A tryptophan on a loop of the target, a DUF1905 domain-containing protein, is the landmark of this site, and the starting nanobody gathers several side chains around it.

Target: MQQAYTFDGDLWAYGGEASWVFVTVPSEVSADIRARPRPPRPGFGSLKVGVRVGGTSWSTSIFPDAKSGCYVLPVKKAVRTAERLDDGDTLTVELTLRE

Starting nanobody: EVQLVESGGGVVQPGGSLRLSCAASGFIDYPVVMHWVRQAPGKGPEWVSSIDLKSRIILYADSVKGRFTISRDNSKNTLYLQMNSLRPEDTALYYCARTYIDGDDFDWYSGRYDYSSQGTLVTVSS

Here is the predicted structure of the unmutated complex.
């Protein structure tokens, strides 16, 4: 059974001007995701997700952010261009855990 | 242009510790992610850990989480892996690697490394 979340967040740039752009997964959603049982897996420490923002859907991963203690979701340039989003904009994210 | 040279491997008993270093030259690109990768005899490469430029996004393979710590010292252009509570299954050739990641394909563990070191052997045995 796939788990789905909907939340609002602001885009923010990491590493200077617009190289990596994220939205933070809110603390309550991040805690719920962290608490879910998962089988042990070799390899990756990130979680694969499906994402929808506005009319655009794509697949990516969310990553633990040591500073906030939350997951962060990268929002790639193609999505930002299609949805006319800039750093600092607020967006509604539909997030689905996969695999 | 970019060179990665690692050191610190050796033979250690189970439960022991080692600290690996990876010295880098030519780190001028961002955004870059640094990784530790290992390859046990007869197996393919296994990603171990990653760290971004600012040490904010830090990832570990489940097999090493809680036992290994990745860090970097940007003033020395050096990446570290502190390995504690070592087990025989940690025996492998360990190397460091670099990935340039743009915002269009943000997959740190895809195995696409633009530079990697030759490796240092870690053997965990009695």
């Amino acid at each position: 059974m796939q788990q789905a979340y909907t939340f609002d967040g602001d885009l923010w740039a990491y590493g200077g001007e617009a190289s990596w752009v994220f939205v933070t997964v809110p603390s309550e959603v991040s805690a719920d995701i962290r608490a879910r049982p998962r089988p042990p897996r070799p390899g990756f420490g990130s979680l694969k997700v499906g994402v929808r923002v506005g009319g655009t859907s794509w697949s990516t991963s969310i990553f633990p952010d040591a500073k906030s203690g939350c997951y962060v979701l990268p929002v790639k340039k193609a999505v930002r261009t299609a949805e006319r989003l800039d750093d600092g904009d607020t967006l509604t994210v539909e997030l689905t855990l996969r695999e | 242009e970019v060179q990665l040279v690692e050191s610190g491997g050796g033979v250690v008993q189970p439960g022991g510790s080692l600290r690996l270093s990876c010295a880098a030259s030519g780190f001028i690109d961002y955004p870059v992610v640094m990784h530790w990768v290992r390859q046990a005899p007869g197996k393919g490469p296994e990603w171990v850990s990653s760290i971004d430029l600012k040490s904010r996004i830090i990832l570990y393979a489940d097999s090493v989480k809680g036992r290994f710590t990745i860090s970097r010292d940007n003033s020395k252009n050096t990446l570290y892996l502190q390995m504690n509570s070592l087990r025989p299954e940690d025996t492998a050739l360990y190397y460091c690697a670099r990935t340039y990641i743009d915002g269009d394909d943000f997959d740190w563990y895809s195995g696409r490394y633009d530079y990697s070191s030759q490796g240092t052997l870690v053997t965990v045995s009695s």

Every structure and outcome here comes from computation, with nothing measured at the bench. Numbering is sequential along each chain, not by an antibody scheme. Each design makes one change to the baseline, the best binder so far.

## Phenylalanine at 56

Q: Binder Arg56 forms a salt bridge with target Asp65, hydrogen-bonds backbone to backbone with target Ala66, and lies against target Trp12, Tyr14 and Lys67. Is binding preserved, improved or reduced following p.Arg56Phe?

A: Greatly reduced, in the prediction, with no reliable bound arrangement. A ring offers surface but no charge, so losing the salt bridge may contribute.

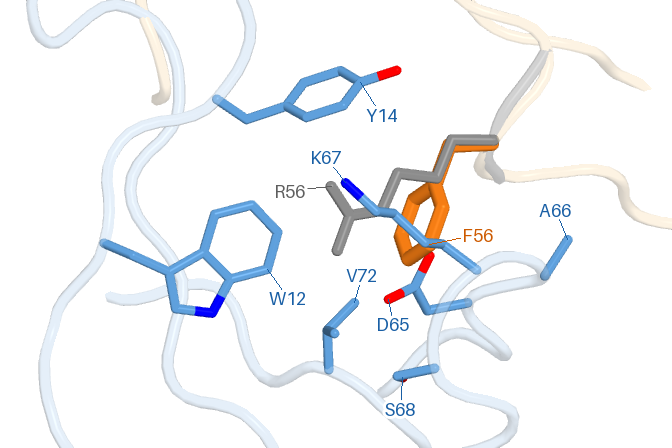
The p.Arg56Phe variant is overlaid on the baseline pose, with the old side chain gray, the new one orange, and target residues, including Trp12, Tyr14 and Asp65, blue. Throughout, dashed lines are the polar contacts of just the one model drawn; the text counts only contacts that most of the models share.

## Tryptophan at 59

Q: Binder Leu59 rests against target Phe63 and Pro64. Suppose we introduce p.Leu59Trp: what happens to binding?

A: Predicted binding decreases sharply. The binder's placement becomes uncertain, perhaps because an indole is too bulky for the space leucine fills.

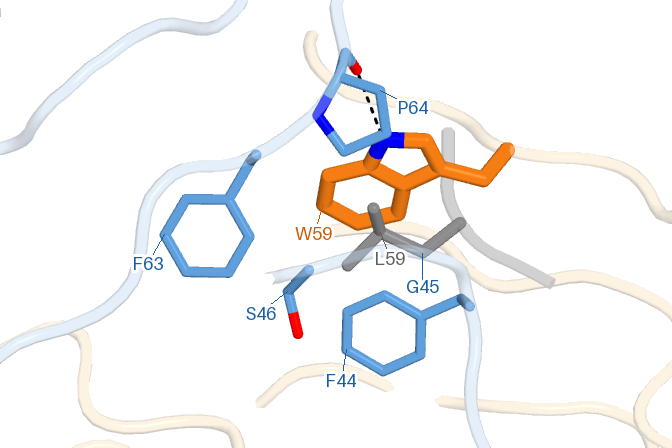
The p.Leu59Trp change appears beside target Phe44, Phe63 and Pro64.

## Leucine at 108

Q: Binder Trp108 touches target Trp20 and Phe63. Is p.Trp108Leu a neutral change?

A: No, it is predicted to be highly detrimental, and no convincing complex emerges. Leucine is hydrophobic too, but probably cannot span these aromatic neighbours as a broad ring does.

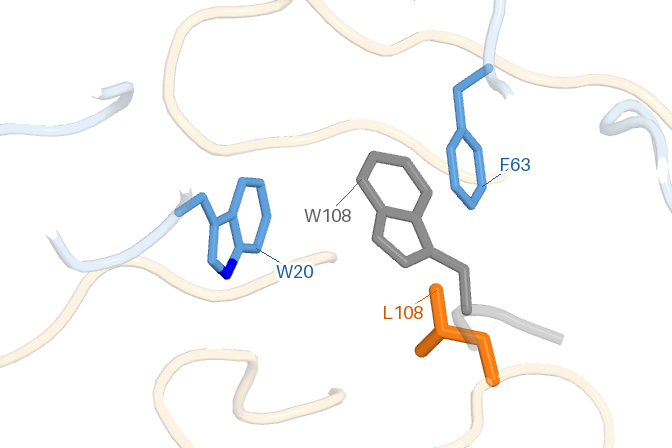
The p.Trp108Leu variant is laid onto the baseline pose by target Trp20 and Phe63.

## Lysine at 56

Q: Binder Arg56 pairs with target Asp65, and lysine is also positive. Does p.Arg56Lys compromise binding?

A: Yes, predicted binding is severely compromised, and the new contacts cannot be trusted. Charge alone seems insufficient: arginine's reach and flat guanidinium group may let it serve the carboxylate and nearby rings together.

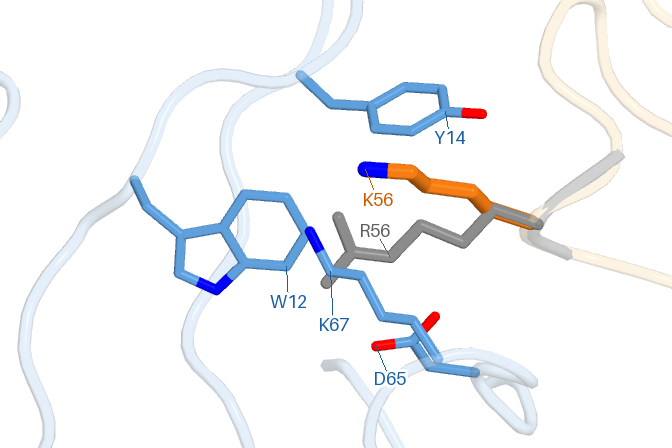
The p.Arg56Lys variant is superimposed on the baseline pose near target Trp12, Tyr14, Asp65 and Lys67.

## Leucine at 106

Q: Binder Phe106 nestles among target Trp20, Phe22, Phe63 and Pro74. Does p.Phe106Leu preserve, improve or reduce binding?

A: It reduces predicted binding and leaves the docking unsettled. This largely aromatic hollow likely suits a ring better than a smaller, branched side chain.

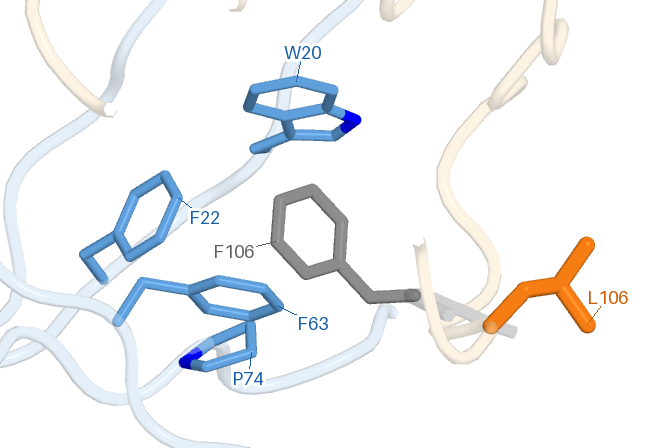
Target Trp20, Phe22, Phe63 and Pro74 are drawn around p.Phe106Leu.

## Serine at 54

Q: Binder Lys54 lies along target Tyr14. If we make p.Lys54Ser, what happens?

A: Computed binding falls steeply, without a dependable pose. Lysine's long hydrocarbon stem can cover an aromatic ring, and serine is probably too short to do so.

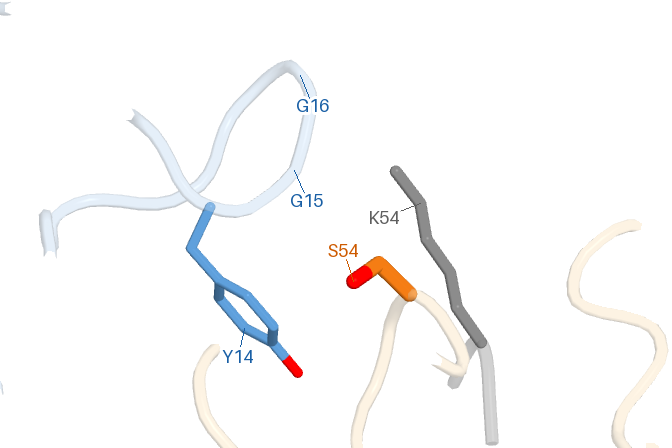
The p.Lys54Ser change is shown with target Tyr14, Gly15 and Gly16.

## Lysine at 30

Q: Binder Tyr30 only grazes target Glu17. Is p.Tyr30Lys neutral for binding?

A: No, it is predicted to be beneficial, and it enters the baseline. Lysine likewise just brushes the glutamate, while binder Asp52 loses its packing against target Trp20. Charge attraction is conceivable, but the contacts do not explain the gain.

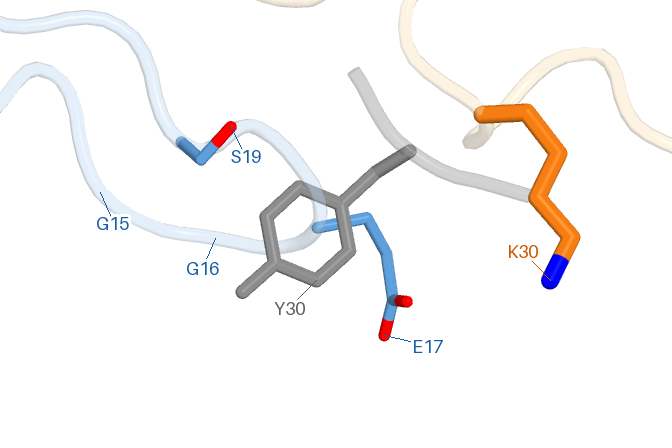
The p.Tyr30Lys change appears near target Gly16, Glu17 and Ser19.

## Phenylalanine at 104

Q: Binder Asp104 touches target Ser19, Lys76 and Lys77, hydrogen-bonds to the backbone of the last, and forms a salt bridge with target Arg80. Does p.Asp104Phe compromise binding?

A: Yes, the predicted loss is large, and the binder cannot be placed with confidence. This positive patch presumably favors a small acid over a ring that supplies neither polar interaction.

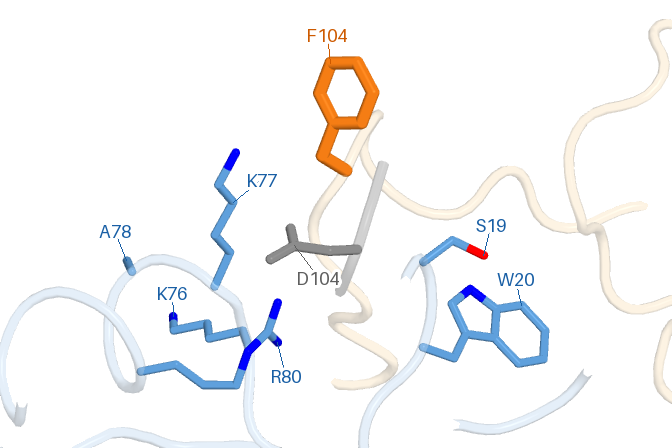
Target Ser19, Lys76, Lys77 and Arg80 accompany p.Asp104Phe.

## Leucine at 35

Q: Binder His35 contacts target Phe44. Is binding preserved, improved or reduced after p.His35Leu?

A: Reduced, as modelled, with the bound geometry in doubt. Histidine's flat, polar ring may fit the phenylalanine better or help organize the binder's own surface.

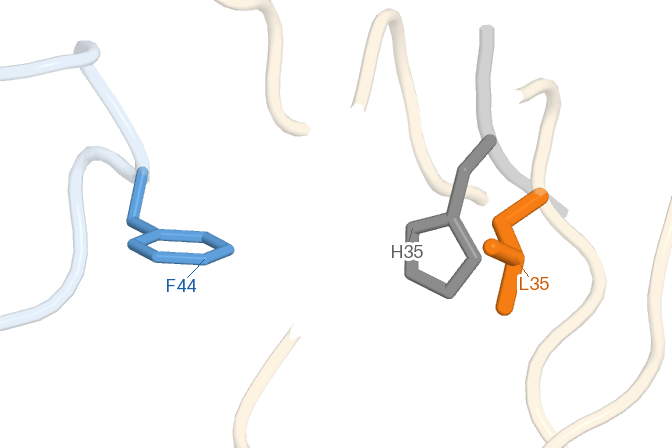
The p.His35Leu change is drawn beside target Phe44.

## Lysine at 56, with Lys30 present

Q: In this baseline, binder Arg56 still engages target Trp12, Asp65, Ala66 and Lys67. What happens if we introduce p.Arg56Lys here?

A: Predicted binding again decreases greatly, and no credible pose results. The repeat supports the inference that arginine's shape matters beyond its charge.

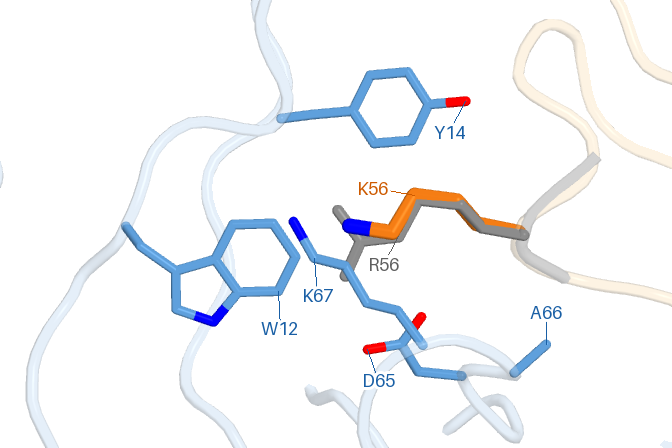
The p.Arg56Lys variant is overlaid on the baseline pose with target Trp12, Asp65, Ala66 and Lys67.

## Valine at 53

Q: Binder Leu53 makes only glancing contact with target Tyr14. Is p.Leu53Val neutral?

A: Yes, about neutral in the prediction, so the baseline keeps leucine. Valine's contact is similarly faint. Target Tyr14 gains packing from binder Arg56 but loses a hydrogen bond from the backbone of binder Lys54. So peripheral a side chain can apparently be trimmed.

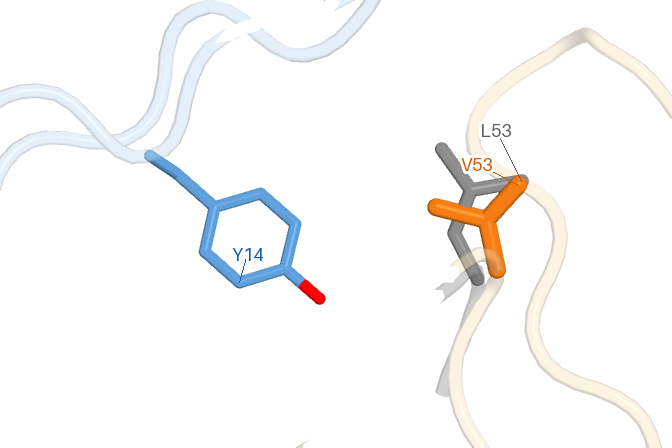
The p.Leu53Val change is shown next to target Tyr14.

## Tryptophan at 59, with Lys30 present

Q: Binder Leu59 now sits against target Gly45 and Pro64. Does p.Leu59Trp compromise binding in this setting?

A: Yes, computed binding suffers badly, and the complex is again poorly defined. Crowding remains the likely cause, since glycine and proline have no flexible side chains to move aside.

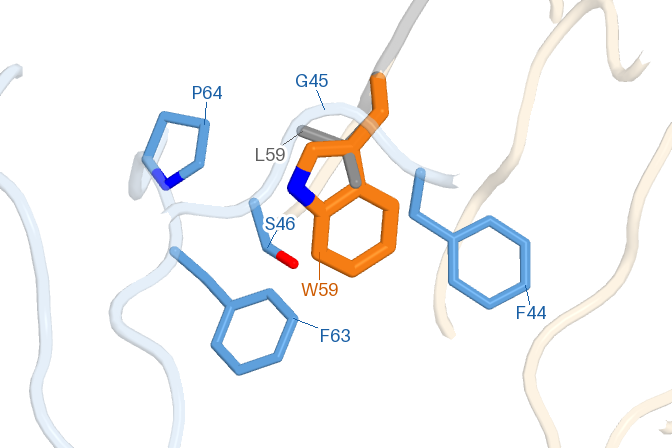
The p.Leu59Trp variant is laid onto the baseline pose near target Gly45, Phe63 and Pro64.

## Isoleucine at 56

Q: Recall that binder Arg56 reaches target Trp12 and Asp65. Is binding preserved, improved or reduced following p.Arg56Ile?

A: Predicted binding is much reduced, with no trustworthy placement. Isoleucine lacks both reach and charge. Alongside phenylalanine and lysine, it suggests that this position depends on the guanidinium group.

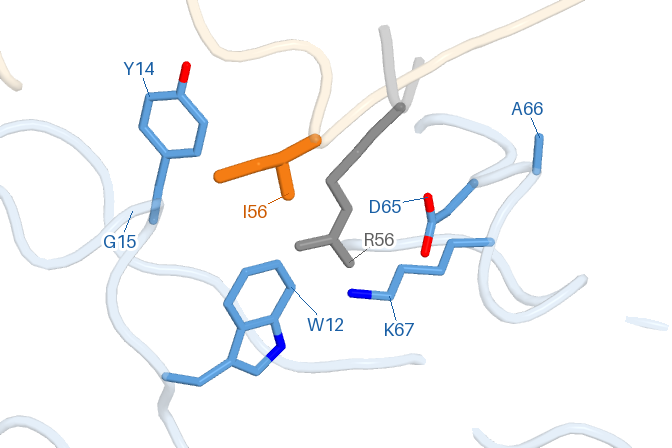
The p.Arg56Ile variant is superimposed on the baseline pose beside target Trp12, Tyr14 and Asp65.

## Phenylalanine at 50

Q: Binder Ser50 scarcely reaches target Phe44. Suppose we make p.Ser50Phe: what happens to binding?

A: Modelled binding decreases. The ring finds no lasting partner on the target. Binder Arg56 and Tyr109 gain packing on target Tyr14 and Phe44, respectively, but binder Lys54 and Gly103 lose hydrogen bonds to target Tyr14 and Ser19. The added bulk may shift the interface.

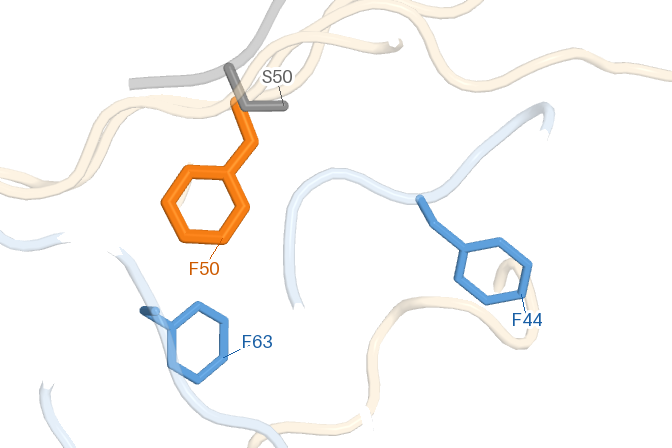
Target Phe44 and Phe63 are drawn with p.Ser50Phe.

## Proline at 103

Q: The backbone of binder Gly103 hydrogen-bonds to target Ser19. Is p.Gly103Pro a neutral change?

A: No, it benefits predicted binding and joins Lys30 in the baseline. Proline settles against target Ala18 and Ser19, and may also stiffen the binder's loop in a useful shape. Binder Ile101 gains a backbone hydrogen bond to target Trp20 and binder Arg56 meets target Tyr14, although binder Lys54 and Asp104 give up hydrogen bonds.

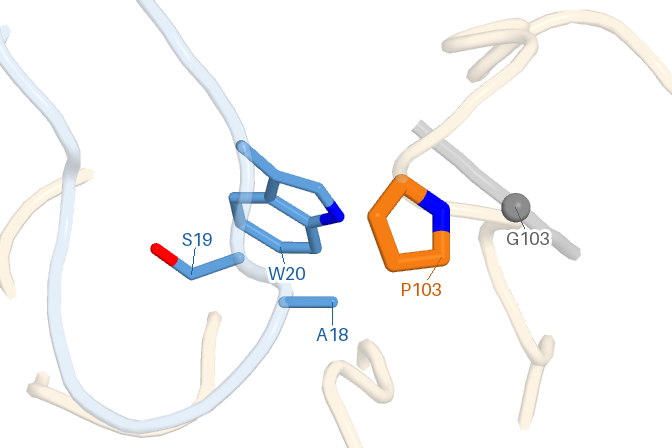
The p.Gly103Pro change appears with target Ala18, Ser19 and Trp20.

## Asparagine at 31

Q: Binder Pro31 leans on target Trp20. Does p.Pro31Asn compromise binding?

A: It does not; it strengthens predicted binding and is carried forward. Asparagine keeps the tryptophan contact and hydrogen-bonds to the backbone of target Ala18. Binder Lys30 now bonds to the backbone of target Glu17, and binder Tyr109 touches target Ser46. Giving the target loop's backbone polar partners plausibly explains the gain.

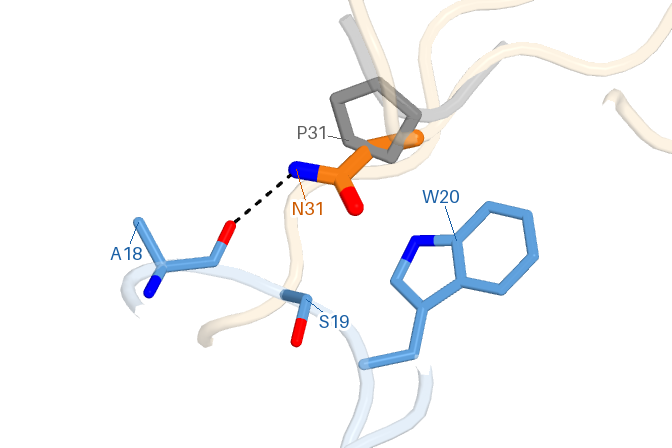
The p.Pro31Asn change is shown beside target Ala18, Ser19 and Trp20.

## Tyrosine at 30

Q: With binder Lys30 hydrogen-bonded to the backbone of target Glu17, does the reversal p.Lys30Tyr preserve, improve or reduce binding?

A: Predicted binding is roughly preserved, and the baseline retains lysine. Tyrosine lies against target Tyr14 and Gly15, and, among other shifts, the backbones of binder Leu53 and Lys54 bond to target Tyr14. These contacts may offset those lost. Lysine's earlier advantage seems to depend on its surroundings.

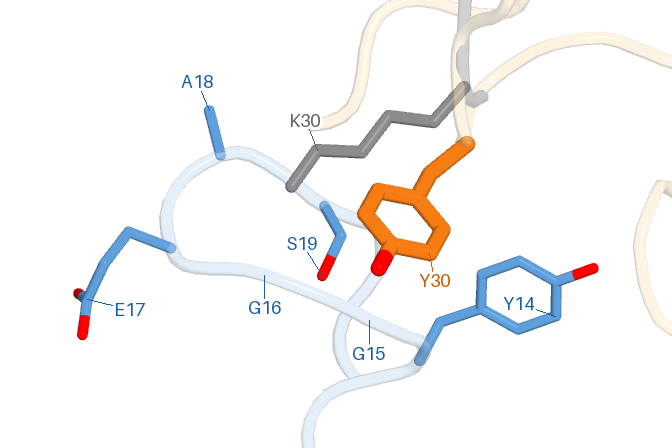
Target Tyr14, Gly15 and Glu17 are drawn near p.Lys30Tyr.

## Leucine at 103

Q: Binder Pro103 now covers target Ala18, Ser19 and Trp20. What happens if we introduce p.Pro103Leu?

A: Computed binding decreases. Leucine touches the same residues, but contacts elsewhere rearrange: binder Asp104 alters its hydrogen bonding to target Lys77, and binder Tyr109 leaves target Phe44. Since proline outperforms both glycine and leucine, its backbone restraint probably matters.

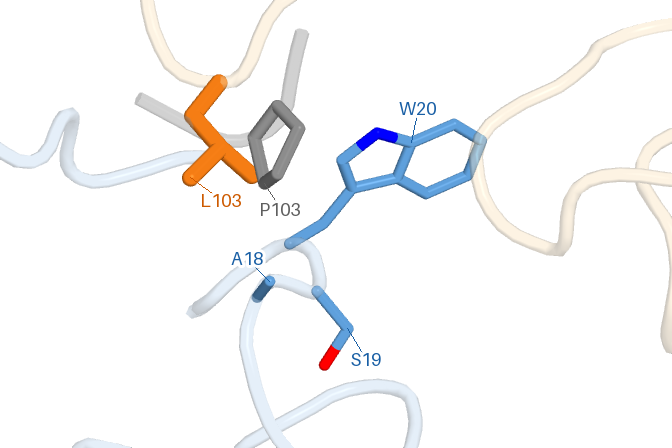
The p.Pro103Leu change appears against target Ala18, Ser19 and Trp20.

## Leucine at 109

Q: Binder Tyr109 contacts target Phe44, Ser46 and Phe63, and hydrogen-bonds to that serine. Is p.Tyr109Leu neutral?

A: No, it is predicted to be detrimental. Leucine keeps only the packing against the serine, and binder Arg56 loses touch with target Trp12. Tyrosine likely suits this mixed surface by combining a ring with hydrogen bonding.

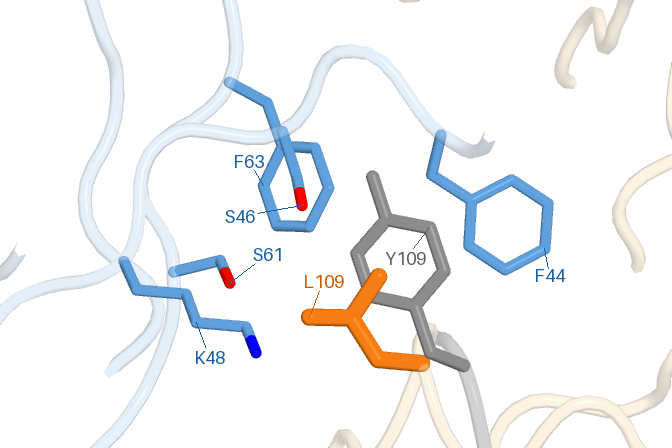
The p.Tyr109Leu change is shown among target Phe44, Ser46 and Phe63.

## What this target wants

The best design carries p.Tyr30Lys/p.Pro31Asn/p.Gly103Pro. Its predicted binding is far better than the start's, and its interface is modelled with confidence.

Final nanobody: EVQLVESGGGVVQPGGSLRLSCAASGFIDKNVVMHWVRQAPGKGPEWVSSIDLKSRIILYADSVKGRFTISRDNSKNTLYLQMNSLRPEDTALYYCARTYIDPDDFDWYSGRYDYSSQGTLVTVSS

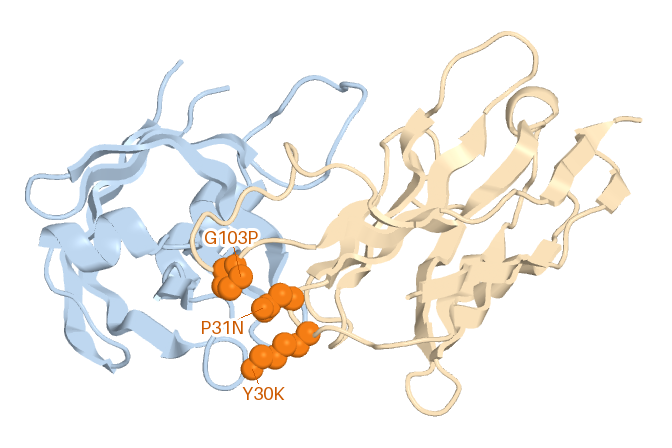
The whole final complex shows the target in pale blue and the binder in pale orange, with side chains that differ from the start as orange spheres.

The predictions favor an aromatic core, with binder Phe106, Trp108 and Tyr109 against the surface formed by target Trp20, Phe22, Phe44 and Phe63. Around it, they favor binder Arg56 paired with target Asp65, the long Lys54 beside target Tyr14, and the acidic Asp104 near target Lys77. Along the target loop leading to Trp20, they prefer a rigid proline at binder position 103 and a hydrogen-bonding asparagine at 31. With those present, binder position 30 accepts lysine or tyrosine. In an earlier baseline, position 53 tolerates valine.

The same predictions argue against replacing the binder's core rings or His35 with leucine, shortening its Lys54 to serine, or putting bulky aromatics at its positions 50, 59 and 104. At binder position 56 they favor keeping arginine, for which even lysine is a poor substitute.